# Editing a nanobody against bacterial acylphosphatase

The nanobody covers the exposed side of a helix in bacterial acylphosphatase, together with nearby loop and strand residues. This surface mixes aromatic rings and small side chains with charges of both signs. All structures and binding outcomes described here come from computation rather than measurement.

Target sequence: MADREAHVIVSGRVQGVWFRASTKEAADRVGARGWVRNLPDGRVEALIQGSEEQVRAVIDFMKVGPPGARVEDIQVVWKEPDQVYDSFSITYA

Starting nanobody: EVQLVESGGGLVQAGESLRLSCAASGSIASARLVGWYRQPPGKQREGVAAIFLSGITDYAESVKGRFAISKANAKNTVYLQMNSLRPEDTAVYYCKVSLGGRDYWGQGTQVTVSS

Numbering is sequential along each chain and follows no antibody scheme. At the start, binder Y37, A50, F52 and D58 surround target W18, while binder S54 and I56 lie along the helix near target E25. Binder D58 and E61 form salt bridges with target R20.

## L33I

With L33I in place, predicted binding is stronger than for the starting design. In CDR1, binder L33 only grazes target W18, and I33 has no lasting contact. Elsewhere, binder D58 gains packing against target R20, while binder F52 and S54 lose theirs against target E25. Any benefit therefore seems indirect. This mutant becomes the baseline, the design on which further edits are made.

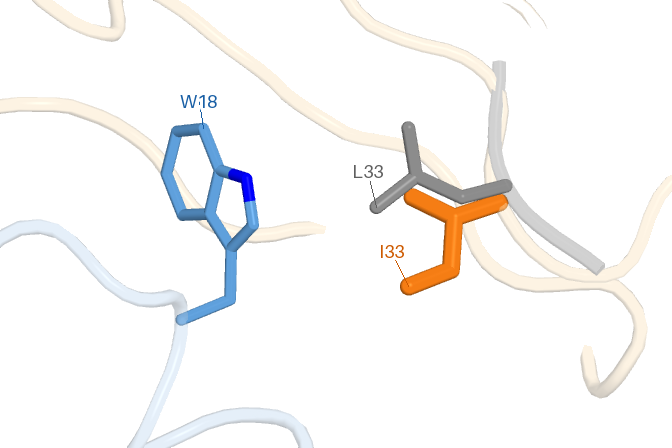
L33I beside target W18, with the old side chain gray, the new one orange and target residues blue. Only one of the repeated predictions is pictured each time, with dashes for its possible hydrogen bonds; the text goes by what most predictions agree on, which may be fewer bonds.

## D58E

If D58E is tested, it should fall far behind the baseline. In CDR2, binder D58 rests against target W18, R20, A21 and I90, forming a salt bridge with R20 and a hydrogen bond to Y92. The mutant cannot be placed reliably on the target. Glutamate preserves the charge, so its extra length may fit poorly among the present neighbours. D58 stays.

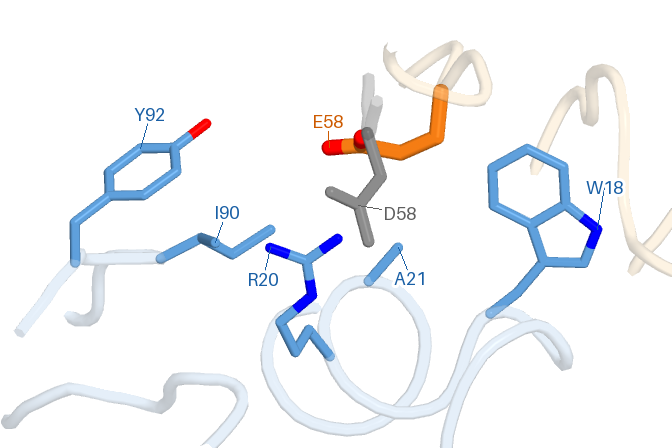
D58E with target W18, R20, A21, I90 and Y92.

## F52L

If F52L is introduced, the computed verdict is improved binding. In CDR2, binder F52 lies against target W18 and A21, whereas L52 meets A21, S22 and E25 on the helix. Binder R32, I33 and S54 gain packing against target P67, W18 and E25, respectively, although binder Y59 loses its backbone hydrogen bond to target Y92. The smaller hydrophobic side chain may let both loops settle closer. The edit is kept.

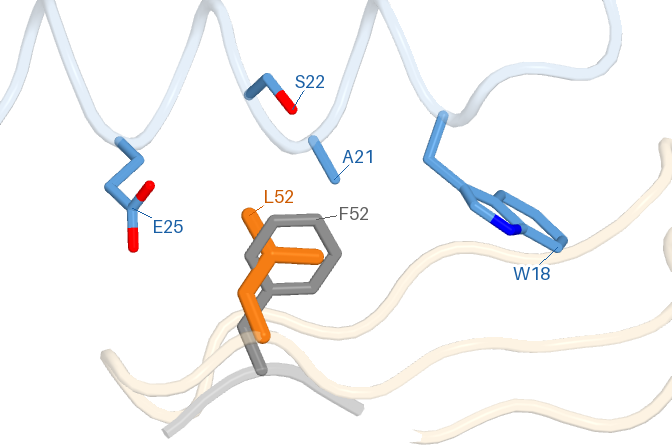
F52L with target W18, A21, S22 and E25.

## L53R and D58E

Following L53R and D58E, the binder is expected to hold the target more tightly. Binder L53 brushes target E25, while R53 has no steady partner. Binder E58 gives up target I90 and Y92 but keeps the R20 salt bridge and hydrogen-bonds to the backbone of R20 and A21. Binder Y37 gains packing against target W18, and binder Y59 recovers its bond to target Y92.

Since D58E fared badly before, its fit probably depends on binder L52, R53 or both. Neither new edit can take sole credit, and both join the baseline.

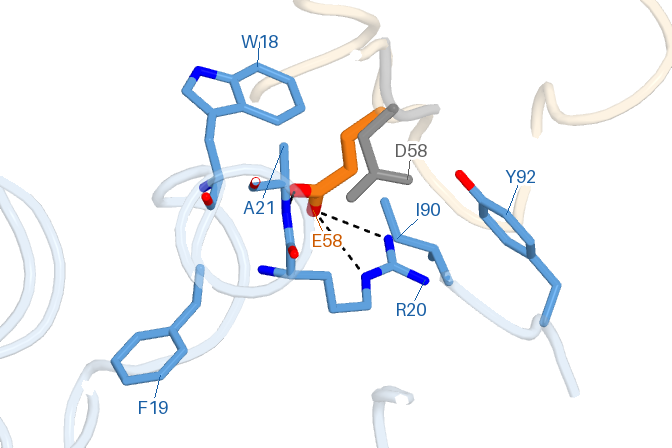
D58E with target W18, F19, R20, A21, I90 and Y92.

## T57K

Mutant T57K shows essentially no change in predicted affinity. Threonine and lysine at this CDR2 position both only skim target I90, which may explain why added length and charge matter little. The baseline keeps T57.

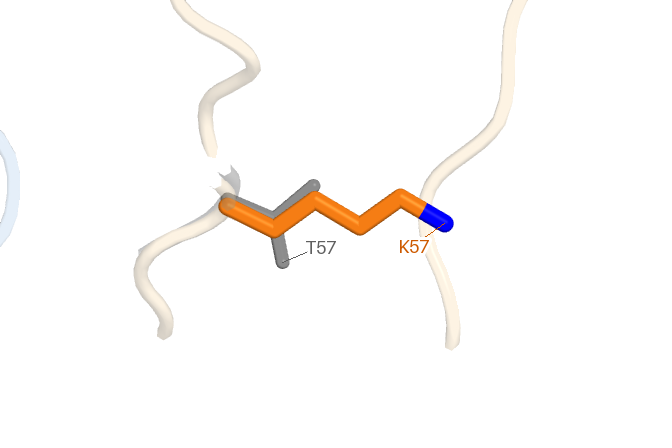
T57K, with no target residue near enough to draw.

## I56L

With I56L in place, modelled binding is far weaker than for the baseline. In CDR2, binder I56 sits against target A21, K24 and E25, but L56 misses A21. Moving the branch point away from the backbone may spoil a close fit to the helix. The edit is dropped.

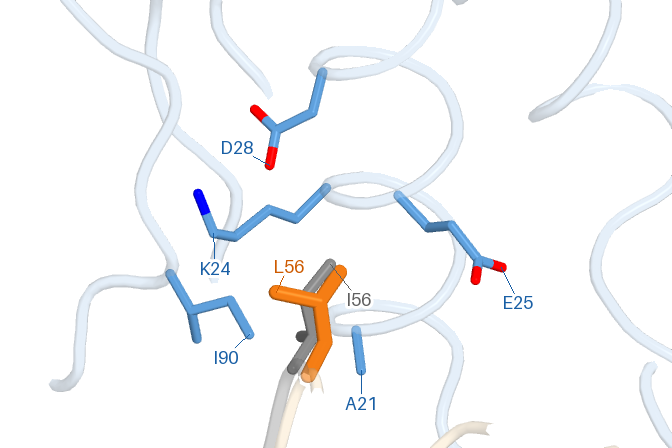
I56L with target A21, K24, E25, D28 and I90.

## I33L and I56V

Tested together, I33L and I56V should come out ahead of the baseline. The restored binder L33 touches target W18 as I33 did, and binder V56 retains target A21, K24 and E25. Binder L52 gains packing against target S22, and binder S54 adds a backbone hydrogen bond to target E25. Valine keeps isoleucine's branch near the backbone with less bulk, which may suit the helix, though the two edits' effects cannot be separated. Both are carried forward.

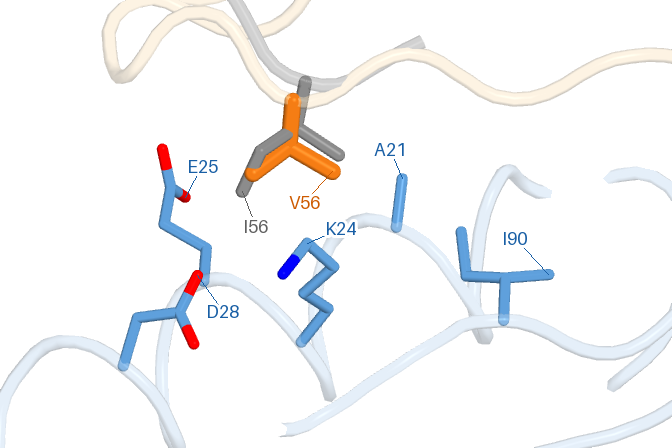
I56V with target A21, K24, E25, D28 and I90.

## L52H

If L52H is introduced, the prediction is severely impaired binding. Binder L52 covers target A21, S22 and E25, whereas the mutant has no trustworthy bound arrangement. A rigid, polar ring may be a poor substitute for leucine's aliphatic surface. L52 remains.

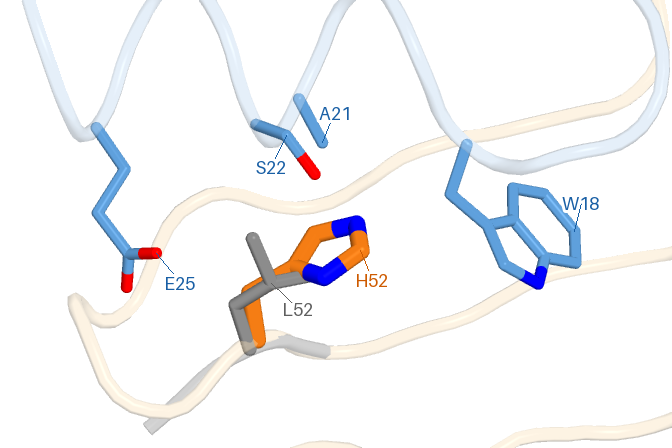
L52H laid onto the earlier design's pose, with target W18, A21, S22 and E25.

## R32L

Following R32L, the nanobody is predicted to bind far less tightly. Binder R32 reaches from CDR1 to target P67, and with leucine the binder's placement becomes uncertain. The shorter side chain may fail to span that distance, although the lost charge could also matter. The edit is discarded.

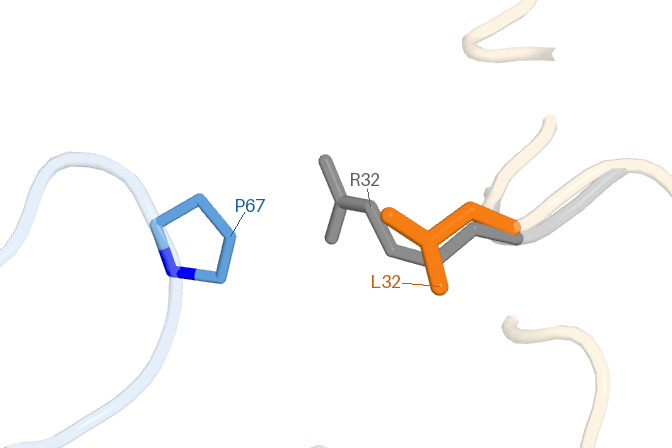
R32L laid onto the earlier design's pose, with target P67.

## R32L and L33I

The mutant combining R32L and L33I shows a large loss in computed affinity. Binder L32 loses target P67, while I33 keeps the contact that L33 makes with target W18. R32L is already damaging alone, and isoleucine beside it offers no apparent rescue. Neither edit is kept.

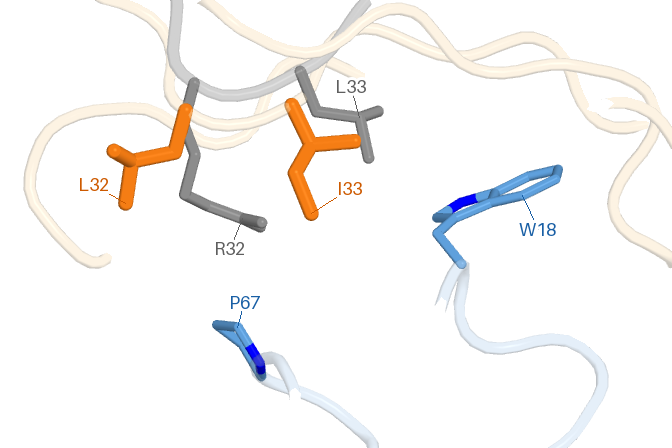
L33I and R32L with target W18 and P67.

## S54G

With S54G in place, predicted binding is much weaker. In CDR2, binder S54 holds target E25 through packing and through side-chain and backbone hydrogen bonds. No dependable complex emerges for the mutant. Glycine removes the hydroxyl and may loosen the loop, either of which could account for the loss. S54 stays.

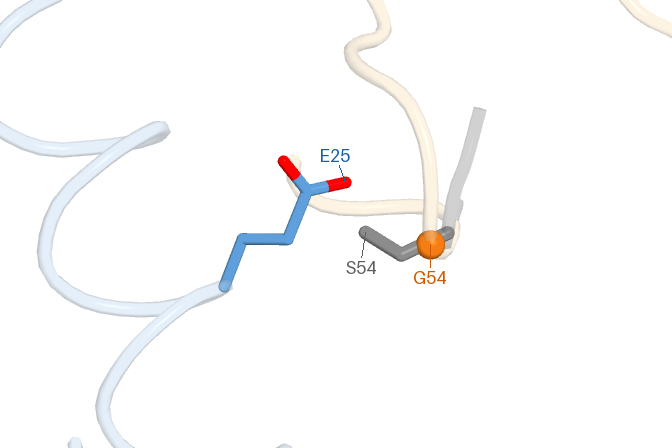
S54G laid onto the earlier design's pose, with target E25.

## R32Y and G55D

If R32Y and G55D are tested, they should trail the baseline by a wide margin. Binder Y32 trades arginine's contact with target P67 for glancing contacts with target E25 and R29. In CDR2, neither G55 nor D55 steadily touches the target, though aspartate might strain the loop. Either edit could be responsible, and both are dropped.

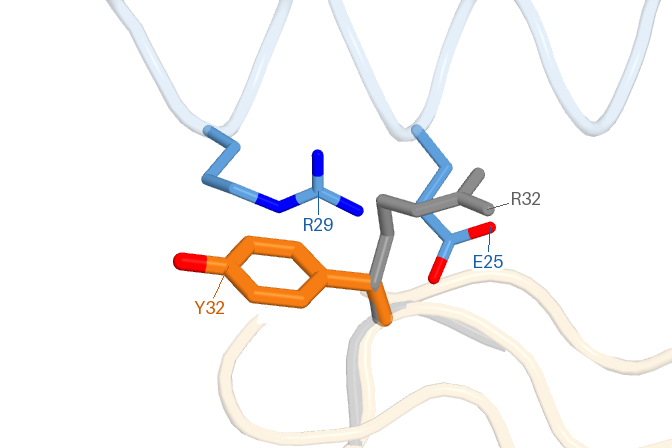
R32Y with target E25 and R29, the old binder laid onto the new pose.

## E58F

If E58F is introduced, the computed verdict is a large impairment. Binder E58 ties together target W18, R20 and A21, and the mutant cannot be positioned with confidence. Phenylalanine is bulkier and can supply neither the salt bridge nor the hydrogen bonds to the target backbone, which plausibly explains the result. E58 is retained.

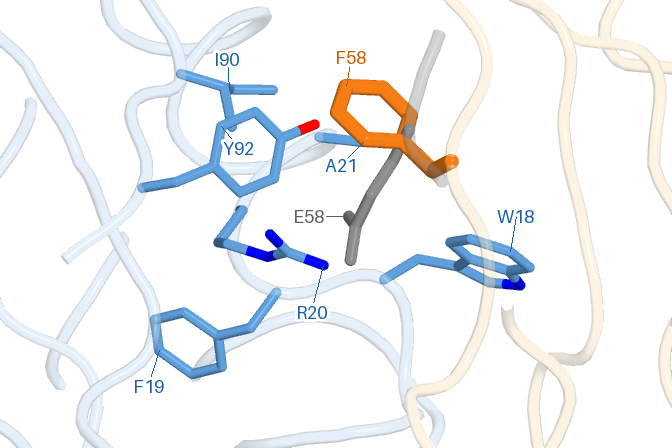
E58F with target W18, F19, R20, A21, I90 and Y92.

## A50I

Following A50I, the binder is expected to bind less tightly. In CDR2, both A50 and I50 touch target W18. However, binder R32, L33 and L52 lose their packing against target P67, W18 and S22, respectively. The added bulk may act as a wedge that holds neighbouring residues off the surface. The baseline keeps A50.

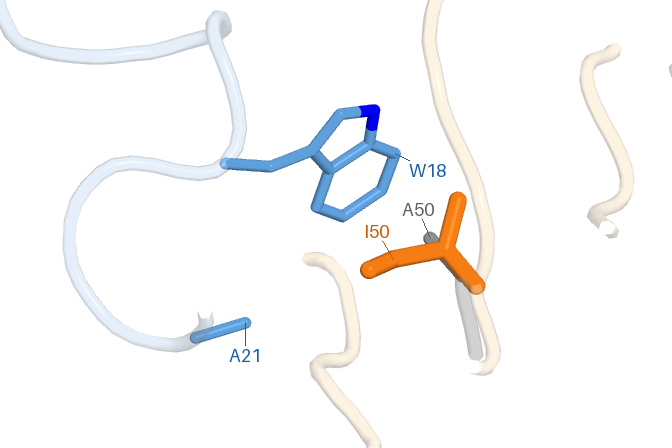
A50I with target W18 and A21.

## R32F

Mutant R32F shows a loss in predicted affinity. Binder F32 gives up arginine's contact with target P67 and finds no stable replacement. Aromatic rings often stack well against proline, but this site seems to favor arginine's long, flexible chain. R32 remains.

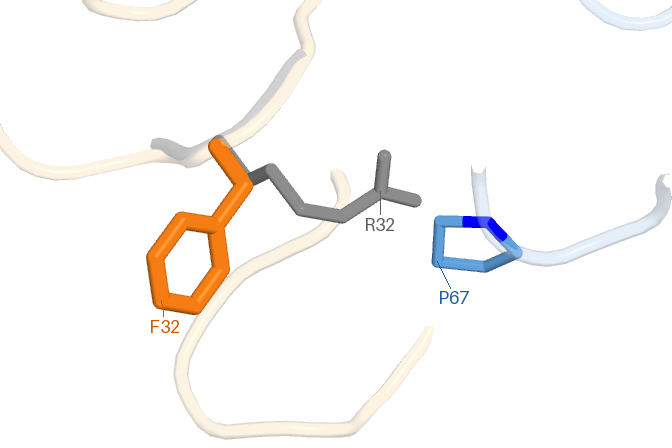
R32F with target P67.

## V56A and Y59F

With V56A and Y59F in place, modelled binding is far weaker, and the bound orientation is uncertain. Alanine trims the binder side chain that meets target A21, K24 and E25. Binder Y59, also in CDR2, bonds to target R20 and Y92 through its backbone, which phenylalanine could in principle still do. Lost packing at position 56 is thus a plausible cause, but the pair does not isolate it. Neither edit is adopted.

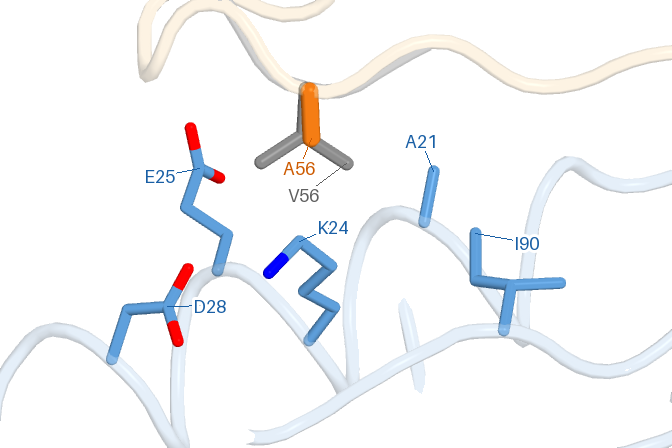
V56A laid onto the earlier design's pose, with target A21, K24, E25, D28 and I90.

## The resulting design and the target's preferences

The best design carries F52L, L53R, I56V and D58E, with position 33 back at leucine. It is predicted to bind far better than the starting nanobody, and its interface is modelled with confidence.

Final sequence: EVQLVESGGGLVQAGESLRLSCAASGSIASARLVGWYRQPPGKQREGVAAILRSGVTEYAESVKGRFAISKANAKNTVYLQMNSLRPEDTAVYYCKVSLGGRDYWGQGTQVTVSS

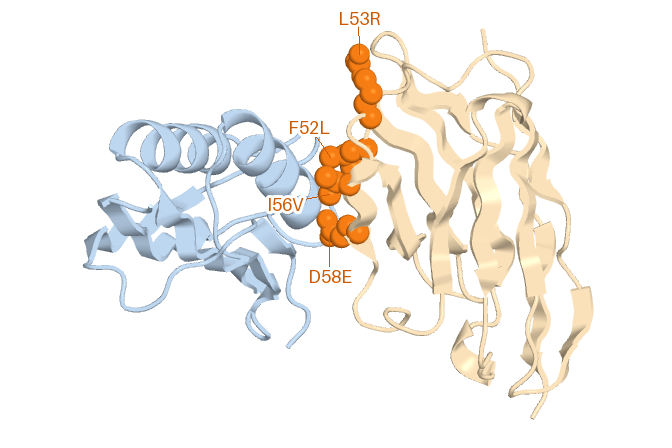
The final complex, with the target pale blue, the binder pale orange and side chains that differ from the start as orange spheres.

The predictions favor an interface carried mainly by CDR2. Along the target helix, they prefer compact aliphatic side chains, with leucine at binder position 52 and valine at 56, and a serine at 54 to hydrogen-bond with target E25. Target R20 is best served by acidic residues at binder positions 58 and 61, with glutamate at 58 favored in the company of L52 and R53. Binder L33, Y37 and a small A50 enclose target W18, binder R32 reaches target P67, and binder K64 and the Y59 backbone engage target Y92.

Binder position 57 tolerates lysine without predicted benefit. The predictions argue against extra bulk at 50, rings at 52 or 58, glycine at 54, leucine at 56 and hydrophobic replacements for R32.